The starting design is a nanobody that lies against its target using a long CDR3 loop and one face of its framework. The target is MJ1514, a putative gamma-glutamylcyclotransferase from Methanocaldococcus jannaschii. All structures and outcomes here are computed predictions, not measurements.

Target sequence: MEYVFVYGSLRKGFWNHEPYLKNSKFIGKGKTKEKYAMYVNIIPYVVENEKISHIVGEVYEVDEKTLKRIDCLEGHPDYYRRKKVSIILDSGKEIEAWLYFYPESCGILVESGDYKDYRG

Starting nanobody: EVQLVESGGGLVQAGGSLRLFCAASGFTSNNYYVAWLRQAPGKRREWVAYITDKGKPNYADSVRDRFTISRDNAKNTVSLQMNSLKPEDTAIYFCAAFGVETDSTGRRHFGLIHWGQGTQVTVSS

The predicted pose of the binder on its target:
Amino acid sequence: MEYVFVYGSLRKGFWNHEPYLKNSKFIGKGKTKEKYAMYVNIIPYVVENEKISHIVGEVYEVDEKTLKRIDCLEGHPDYYRRKKVSIILDSGKEIEAWLYFYPESCGILVESGDYKDYRG
Amino acid sequence: EVQLVESGGGLVQAGGSLRLFCAASGFTSNNYYVAWLRQAPGKRREWVAYITDKGKPNYADSVRDRFTISRDNAKNTVSLQMNSLKPEDTAIYFCAAFGVETDSTGRRHFGLIHWGQGTQVTVSS
């Protein structure tokens, strides 16, 4: 079992949540402990080496099969590359989870770090 | 079942042209964006162009004025006309479909539905 931090289409109420995460345990809403940058070109891209905001998202506990399906969706490692990061849950609890990073800015900066604030 | 199939790739001399096609099947509506991305050897997959569900194109700066994306909803195809090709355009080209949905607050959000298998474009100097 692994923890995945989702900040885009895999979040509850977004396009890919049901097909990938409906049977996975929801751990909580939270933000990354460290600051990164969220850019949006249709979908969000989190850039590790720019420190603008705490990224807003959700943590799920997933099995190995589900993680592989998400890797395929995200084109890992050729498109997004996942790395473990610290997440501060809304409860205050700290957890490590996989986050899918993109190496370069792509699109428009969302300064809040929350994909729901993007107006497409 | 949703499927995306790319075609039209090949070998071409620098300065030449190619037209790529992305055939979509299994979609129940036209409420999706189609994008072309590419992956050169040793590099990450990167945006090339996309076309909205309403037919509005968008291009990466490196291909603006050389590439044209167009969409035929009757045939469920998207094409990428690539002109003035350069050796740095050599890559596997993928089409991708992005679903679009409006939530109860009126916000539009998107999700990747499917990647195509890719078609190779090789531009010789």
């Amino acid at each position: 079992m692994e923890y995945v931090f989702v900040y885009g289409s895999l979040r509850k109420g977004f396009w890919n949540h049901e097909p990938y995460l409906k049977n996975s345990k929801f751990i909580g809403k939270g933000k990354t402990k460290e600051k990164y940058a969220m850019y949006v070109n249709i979908i969000p891209y989190v850039v590790e080496n720019e420190k603008i905001s705490h990224i807003v998202g959700e943590v799920y506990e997933v099995d190995e099969k589900t993680l592989k399906r998400i890797d395929c969706l995200e084109g890992h490692p050729d498109y997004y590359r996942r790395k473990k990061v610290s997440i501060i849950l809304d409860s205050g609890k700290e957890i490590e989870a996989w986050l899918y990073f993109y190496p370069e800015s792509c699109g428009i900066l969302v300064e809040s770090g929350d994909y729901k604030d993007y107006r497409g | 079942e949703v499927q995306l199939v790319e075609s039209g790739g090949g070998l071409v001399q620098a300065g030449g042209s190619l037209r790529l096609f992305c055939a979509a099947s299994g979609f129940t509506s036209n409420n999706y964006y189609v994008a072309w991305l590419r992956q050169a050897p040793g590099k990450r997959r990167e945006w090339v162009a996309y076309i909205t569900d309403k037919g509005k194109p968008n291009y990466a700066d490196s291909v603006r004025d050389r590439f044209t994306i167009s969409r035929d909803n009757a045939k469920n195809t998207v094409s990428l006309q690539m002109n003035s090709l350069k050796p740095e355009d050599t890559a596997i080209y993928f089409c991708a479909a992005f679903g679009v949905e409006t939530d109860s607050t009126g916000r539009r959000h998107f999700g990747l539905i499917h990647w195509g298998q890719g078609t190779q474009v090789t531009v010789s100097s």

Residues are numbered sequentially along each chain, not by an antibody scheme, and all mutations are in the binder. CDR3 covers the target's aromatic Phe14 and Trp15 and its aliphatic Ile42, Ile43 and Leu73. Alongside, the binder's framework residues Leu37, Gln39, Arg45 and Trp115 gather around target Asp78 and Tyr79.

## Trial 1: H109Y

H109Y is probably disfavored by the calculation, so the starting design stays. Binder His109, in CDR3, rests against target Phe14. Tyrosine offers a larger ring, but the mutant cannot be placed reliably on the target, leaving no new contacts to explain the result.

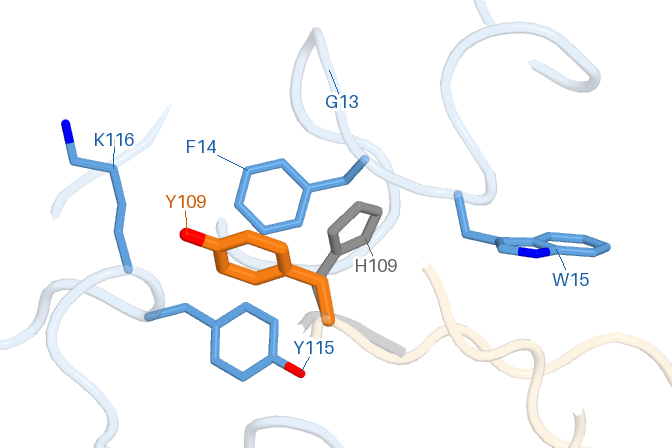
H109Y near target Phe14, Trp15, Tyr115 and Lys116, with the old side chain in gray, the new one in orange and target residues in blue. Here and below, any dashes link polar atoms that lie close in one sampled model; the discussion ignores those that don't recur across predictions.

## Trial 2: V34M, F98Y, E101K, F110P

With V34M, F98Y, E101K and F110P, predicted binding is far stronger, and all four are kept. In CDR3, Lys101 touches target Phe14 as well as Trp15, where glutamate reaches only Trp15. Lysine's long, positively tipped side chain plausibly suits these electron-rich rings.

Binder Tyr98 retains phenylalanine's contacts with target Ile42 and Ile43. Binder Pro110 stays on Ile42 and may stiffen the loop, although a backbone hydrogen bond to target Tyr115 is lost in this model. Met34, in CDR1, makes no consistent contact. The gain cannot be assigned to any one mutation.

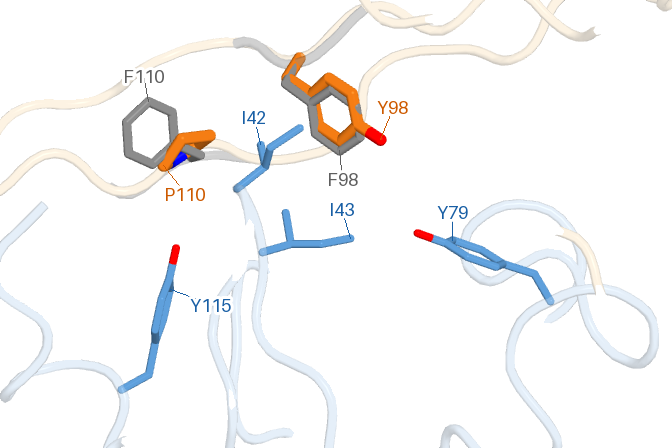
F110P and F98Y with target Ile42, Ile43, Tyr79 and Tyr115.

## Trial 3: Y50Q, G99I, H109Y, G111H

The combination of Y50Q, G99I, H109Y and G111H is strongly disfavored and is dropped. Beforehand, binder Tyr50 lies on target Ile42, and binder His109 on target Phe14 and Tyr115. Both CDR3 glycines graze the target around Trp15. Replacing them could crowd the loop, and glutamine gives up an aromatic surface, but without a dependable pose for the mutant these remain guesses.

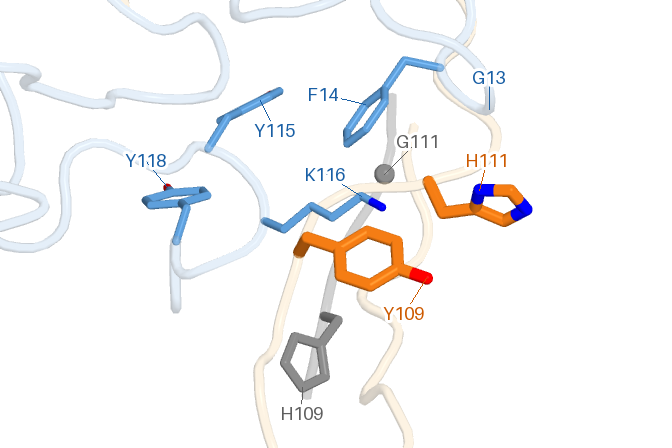
H109Y and G111H near target Phe14, Tyr115 and Lys116, with the old binder laid onto the new pose.

## Trial 4: S29I, H109Y, I113A

S29I, H109Y and I113A make predicted binding slightly stronger, and the result becomes the best design so far. Binder Tyr109 keeps histidine's contacts with target Phe14 and Tyr115, and also lies against target Lys116 and hydrogen-bonds to its backbone. Binder Ala113 only brushes target Trp15, which isoleucine covers more fully, while position 29 in CDR1 has no regular partner. The contrast with trial 1 suggests that tyrosine's value depends on the surrounding sequence.

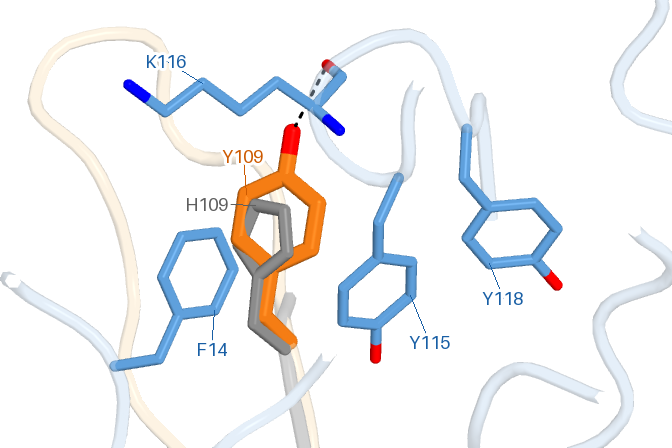
H109Y with target Phe14, Tyr115, Lys116 and Tyr118.

## Trial 5: L112A

L112A leaves predicted binding far weaker, so leucine stays. Either residue at this CDR3 position forms a backbone hydrogen bond to target Asn16, but only leucine reaches target Leu73. Binder Arg44 also rearranges its contacts. The likeliest cause of the drop is that alanine's methyl group is too short to preserve the hydrophobic contact between the two leucines.

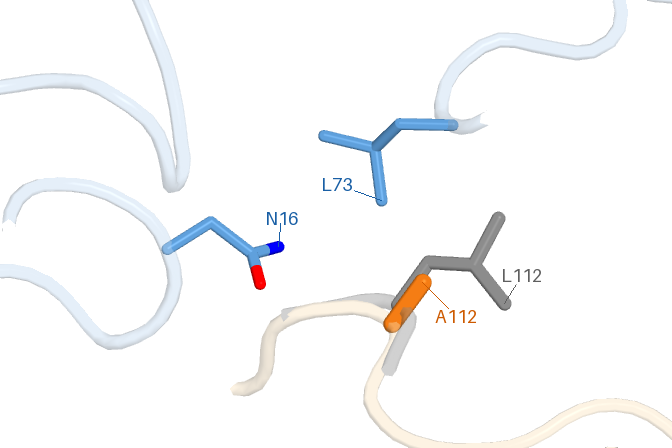
L112A beside target Asn16 and Leu73.

## Trial 6: Y109H

The reversal Y109H is disfavored by the calculation and is not kept. Binder His109 still touches target Phe14, Tyr115 and Lys116, but lacks the hydrogen bond to the Lys116 backbone. This isolates one mutation from trial 4: tyrosine helps in this background, probably because its hydroxyl reaches farther than histidine's ring.

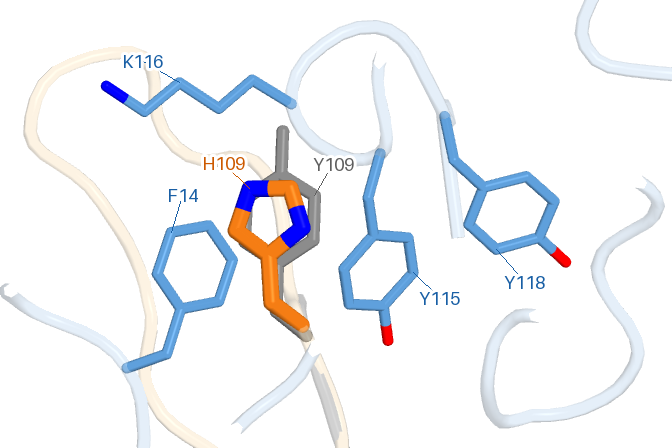
Y109H among target Phe14, Tyr115, Lys116 and Tyr118.

## Trial 7: Y33W, Y98F, K101E, A113I

Together, Y33W, Y98F, K101E and A113I give much weaker predicted binding and are discarded. Three restore starting CDR3 residues, at positions facing target Ile42, Ile43, Phe14 and Trp15. The other enlarges a CDR1 residue that just skims Ile42. Losing lysine beside the aromatic pair may contribute, but the mutant has no trustworthy pose from which to judge.

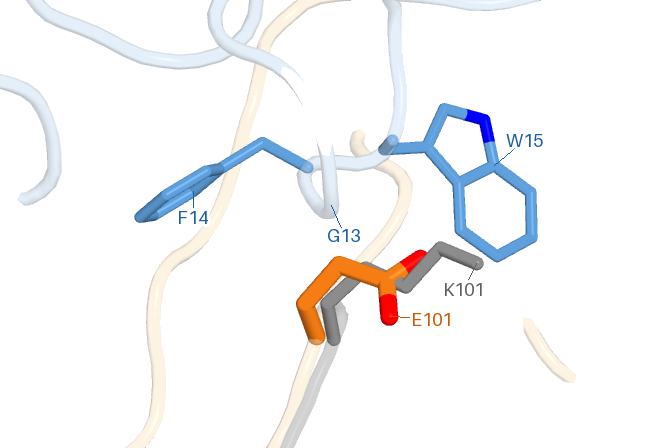
K101E near target Gly13, Phe14 and Trp15.

## Trial 8: I29T, K101G, Y109H

After I29T, K101G and Y109H, predicted binding is essentially unchanged, and the best design so far stands. Binder Gly101 loses target Phe14 and scarcely meets Trp15. Binder His109 hydrogen-bonds to the backbone of target Gly13 in place of tyrosine's bond to Lys116, and binder position 29 remains uninvolved.

Elsewhere, binder Tyr33 and Arg107 gain contacts with target Ile42 and Lys116, respectively. These gains may offset the losses, so neither binder Lys101 nor Tyr109 appears indispensable.

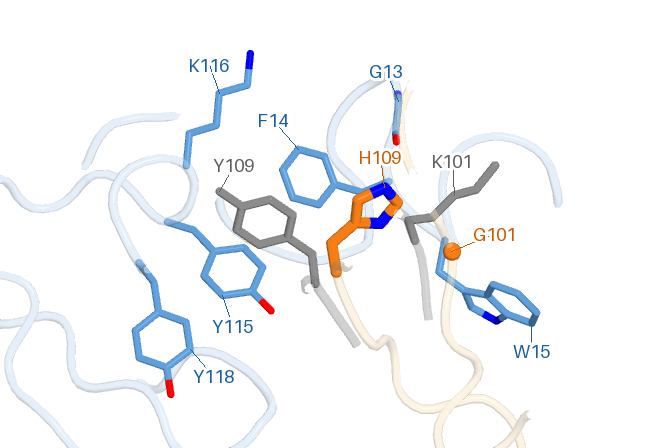
Y109H and K101G with target Gly13, Phe14, Trp15 and Lys116.

## Trial 9: G99M

G99M weakens predicted binding, and glycine is retained. Methionine at this CDR3 position settles against target Trp15, which glycine hardly reaches. However, binder Lys101 loses target Phe14, and binder Tyr109 loses both its packing and its hydrogen bond with target Lys116. The extra bulk seems to buy one contact by shifting the loop away from others.

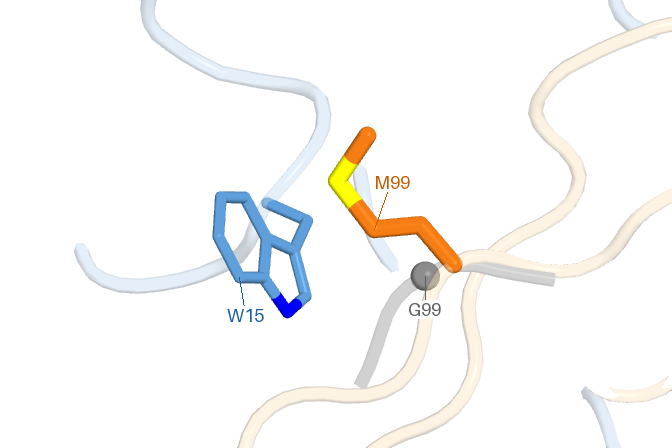
G99M beside target Trp15.

## Trial 10: N30S

N30S is favored by the calculation and joins the best design so far. Neither asparagine nor serine at this CDR1 position makes lasting contact with the target, so the contacts do not explain the gain. An effect on the nanobody's own loop shape is possible.

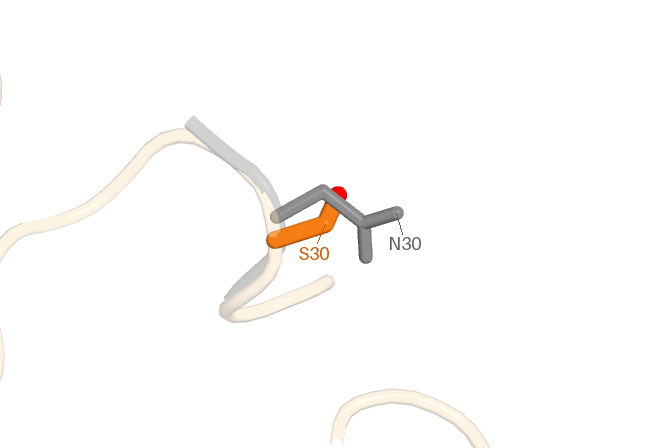
N30S, with no target residue close enough to draw.

## Trial 11: T105D

With T105D, predicted binding is stronger, and the mutation is carried forward. This CDR3 position has no consistent target partner before or after. Aspartate often stabilizes turns and also adds a negative charge, but no contact shows whether either property matters here.

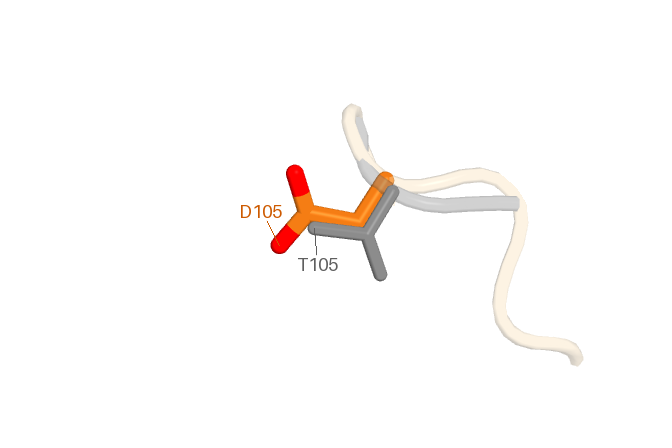
T105D, with no target residue within drawing range.

## Trial 12: Y98F, G99F, L112I

Y98F, G99F and L112I are disfavored as a group and left behind. Locally, each looks reasonable. Binder Phe98 keeps target Ile42 and Ile43, binder Phe99 lies on target Trp15, and binder Ile112 adds Ile43 while holding target Asn16 and Leu73.

Yet binder Lys101 loses target Phe14, and binder Ala113 loses Trp15. The resemblance to trial 9 suggests that bulk at position 99 displaces its neighbors, though the other mutations may share the blame.

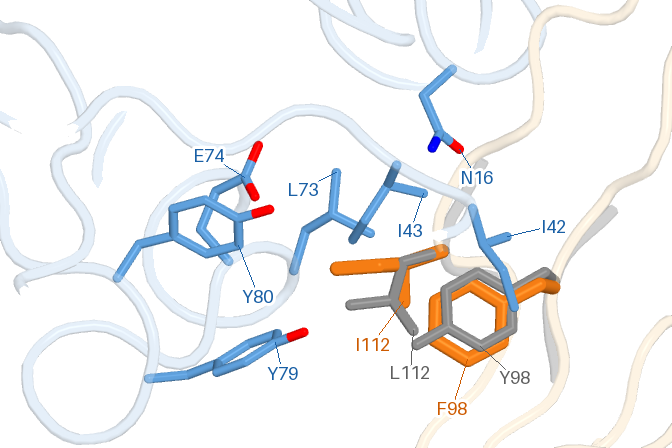
L112I and Y98F with target Asn16, Ile42, Ile43, Leu73 and Tyr79.

## Trial 13: Y98F, V100I, K101D, S104D

Combining Y98F, V100I, K101D and S104D yields weaker predicted binding, so none is kept. Binder Phe98 holds target Ile43 but loses Ile42. Binder Asp101 stays on target Phe14 and Trp15, giving up target Gly13 and gaining a hydrogen bond to the Trp15 backbone. Binder positions 100 and 104 still make little or no contact. The new bond may not repay the cost of placing a carboxylate against aromatic rings, but that effect is not isolated.

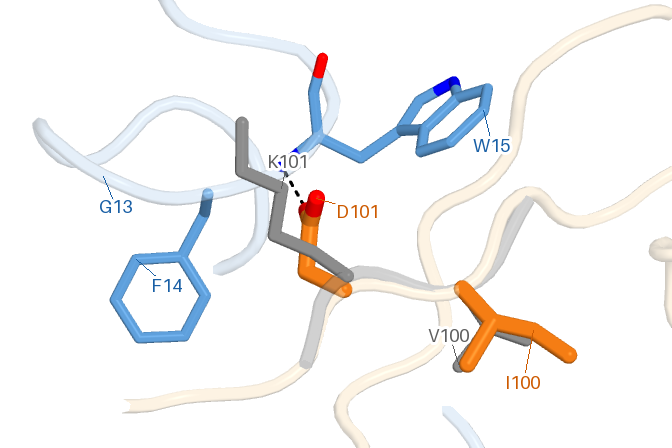
K101D and V100I near target Gly13, Phe14 and Trp15.

## Trial 14: Y98F, K101D, P110V

Y98F, K101D and P110V are heavily disfavored by the calculation and are set aside. Binder Phe98 and Asp101 make the same contacts as in trial 13. Binder Val110 matches proline in the best design so far, touching target Ile42 and forming a backbone hydrogen bond to target Tyr115. In the framework, Arg45 loses its hydrogen bond to target Tyr102. The larger drop might reflect the loss of proline's rigidity, although the two trials also differ at binder positions 100 and 104.

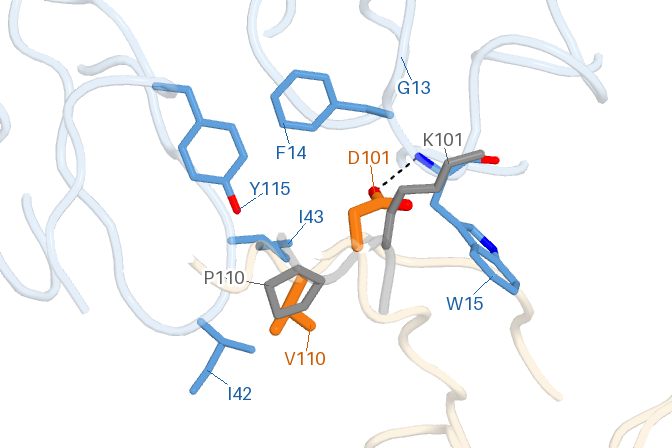
K101D and P110V with target Phe14, Trp15, Ile42 and Tyr115.

## The final design

The best design overall comes from trial 11, with far stronger predicted binding than the start and a confidently modelled interface. It carries S29I, N30S, V34M, F98Y, E101K, T105D, H109Y, F110P and I113A.

Final sequence: EVQLVESGGGLVQAGGSLRLFCAASGFTISNYYMAWLRQAPGKRREWVAYITDKGKPNYADSVRDRFTISRDNAKNTVSLQMNSLKPEDTAIYFCAAYGVKTDSDGRRYPGLAHWGQGTQVTVSS

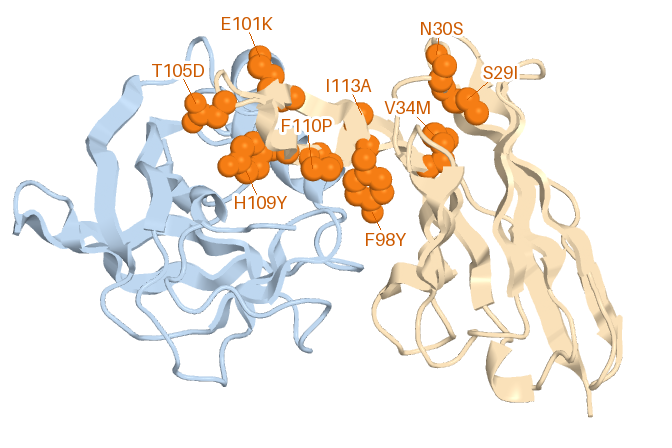
The whole final complex, with the target in pale blue, the binder in pale orange and side chains that differ from the start as orange spheres.

## What this target wants

The predictions favor a CDR3 that covers the target's hydrophobic residues without crowding them. The clearest case is binder position 112, which needs an aliphatic side chain long enough to reach target Leu73. Binder Tyr98 and Pro110 cover the patch around target Ile42, and binder Lys101 lies along target Phe14 and Trp15, though support for these three comes only from combined mutations. In that setting, tyrosine is preferred to histidine at binder position 109, where it bonds to the backbone of target Lys116.

The framework contacts around target Asp78 and Tyr79, from binder Leu37, Gln39, Arg45 and Trp115, appear in both the starting and final designs but are untested by mutation. Binder Ser30 and Asp105 are favored without any steady contact.

The predictions argue against shrinking binder Leu112 or putting bulk in place of Gly99 and, less directly, against an acidic residue at 101 or giving up Pro110. A new contact appears worthwhile only when the rest of the loop can keep its hold.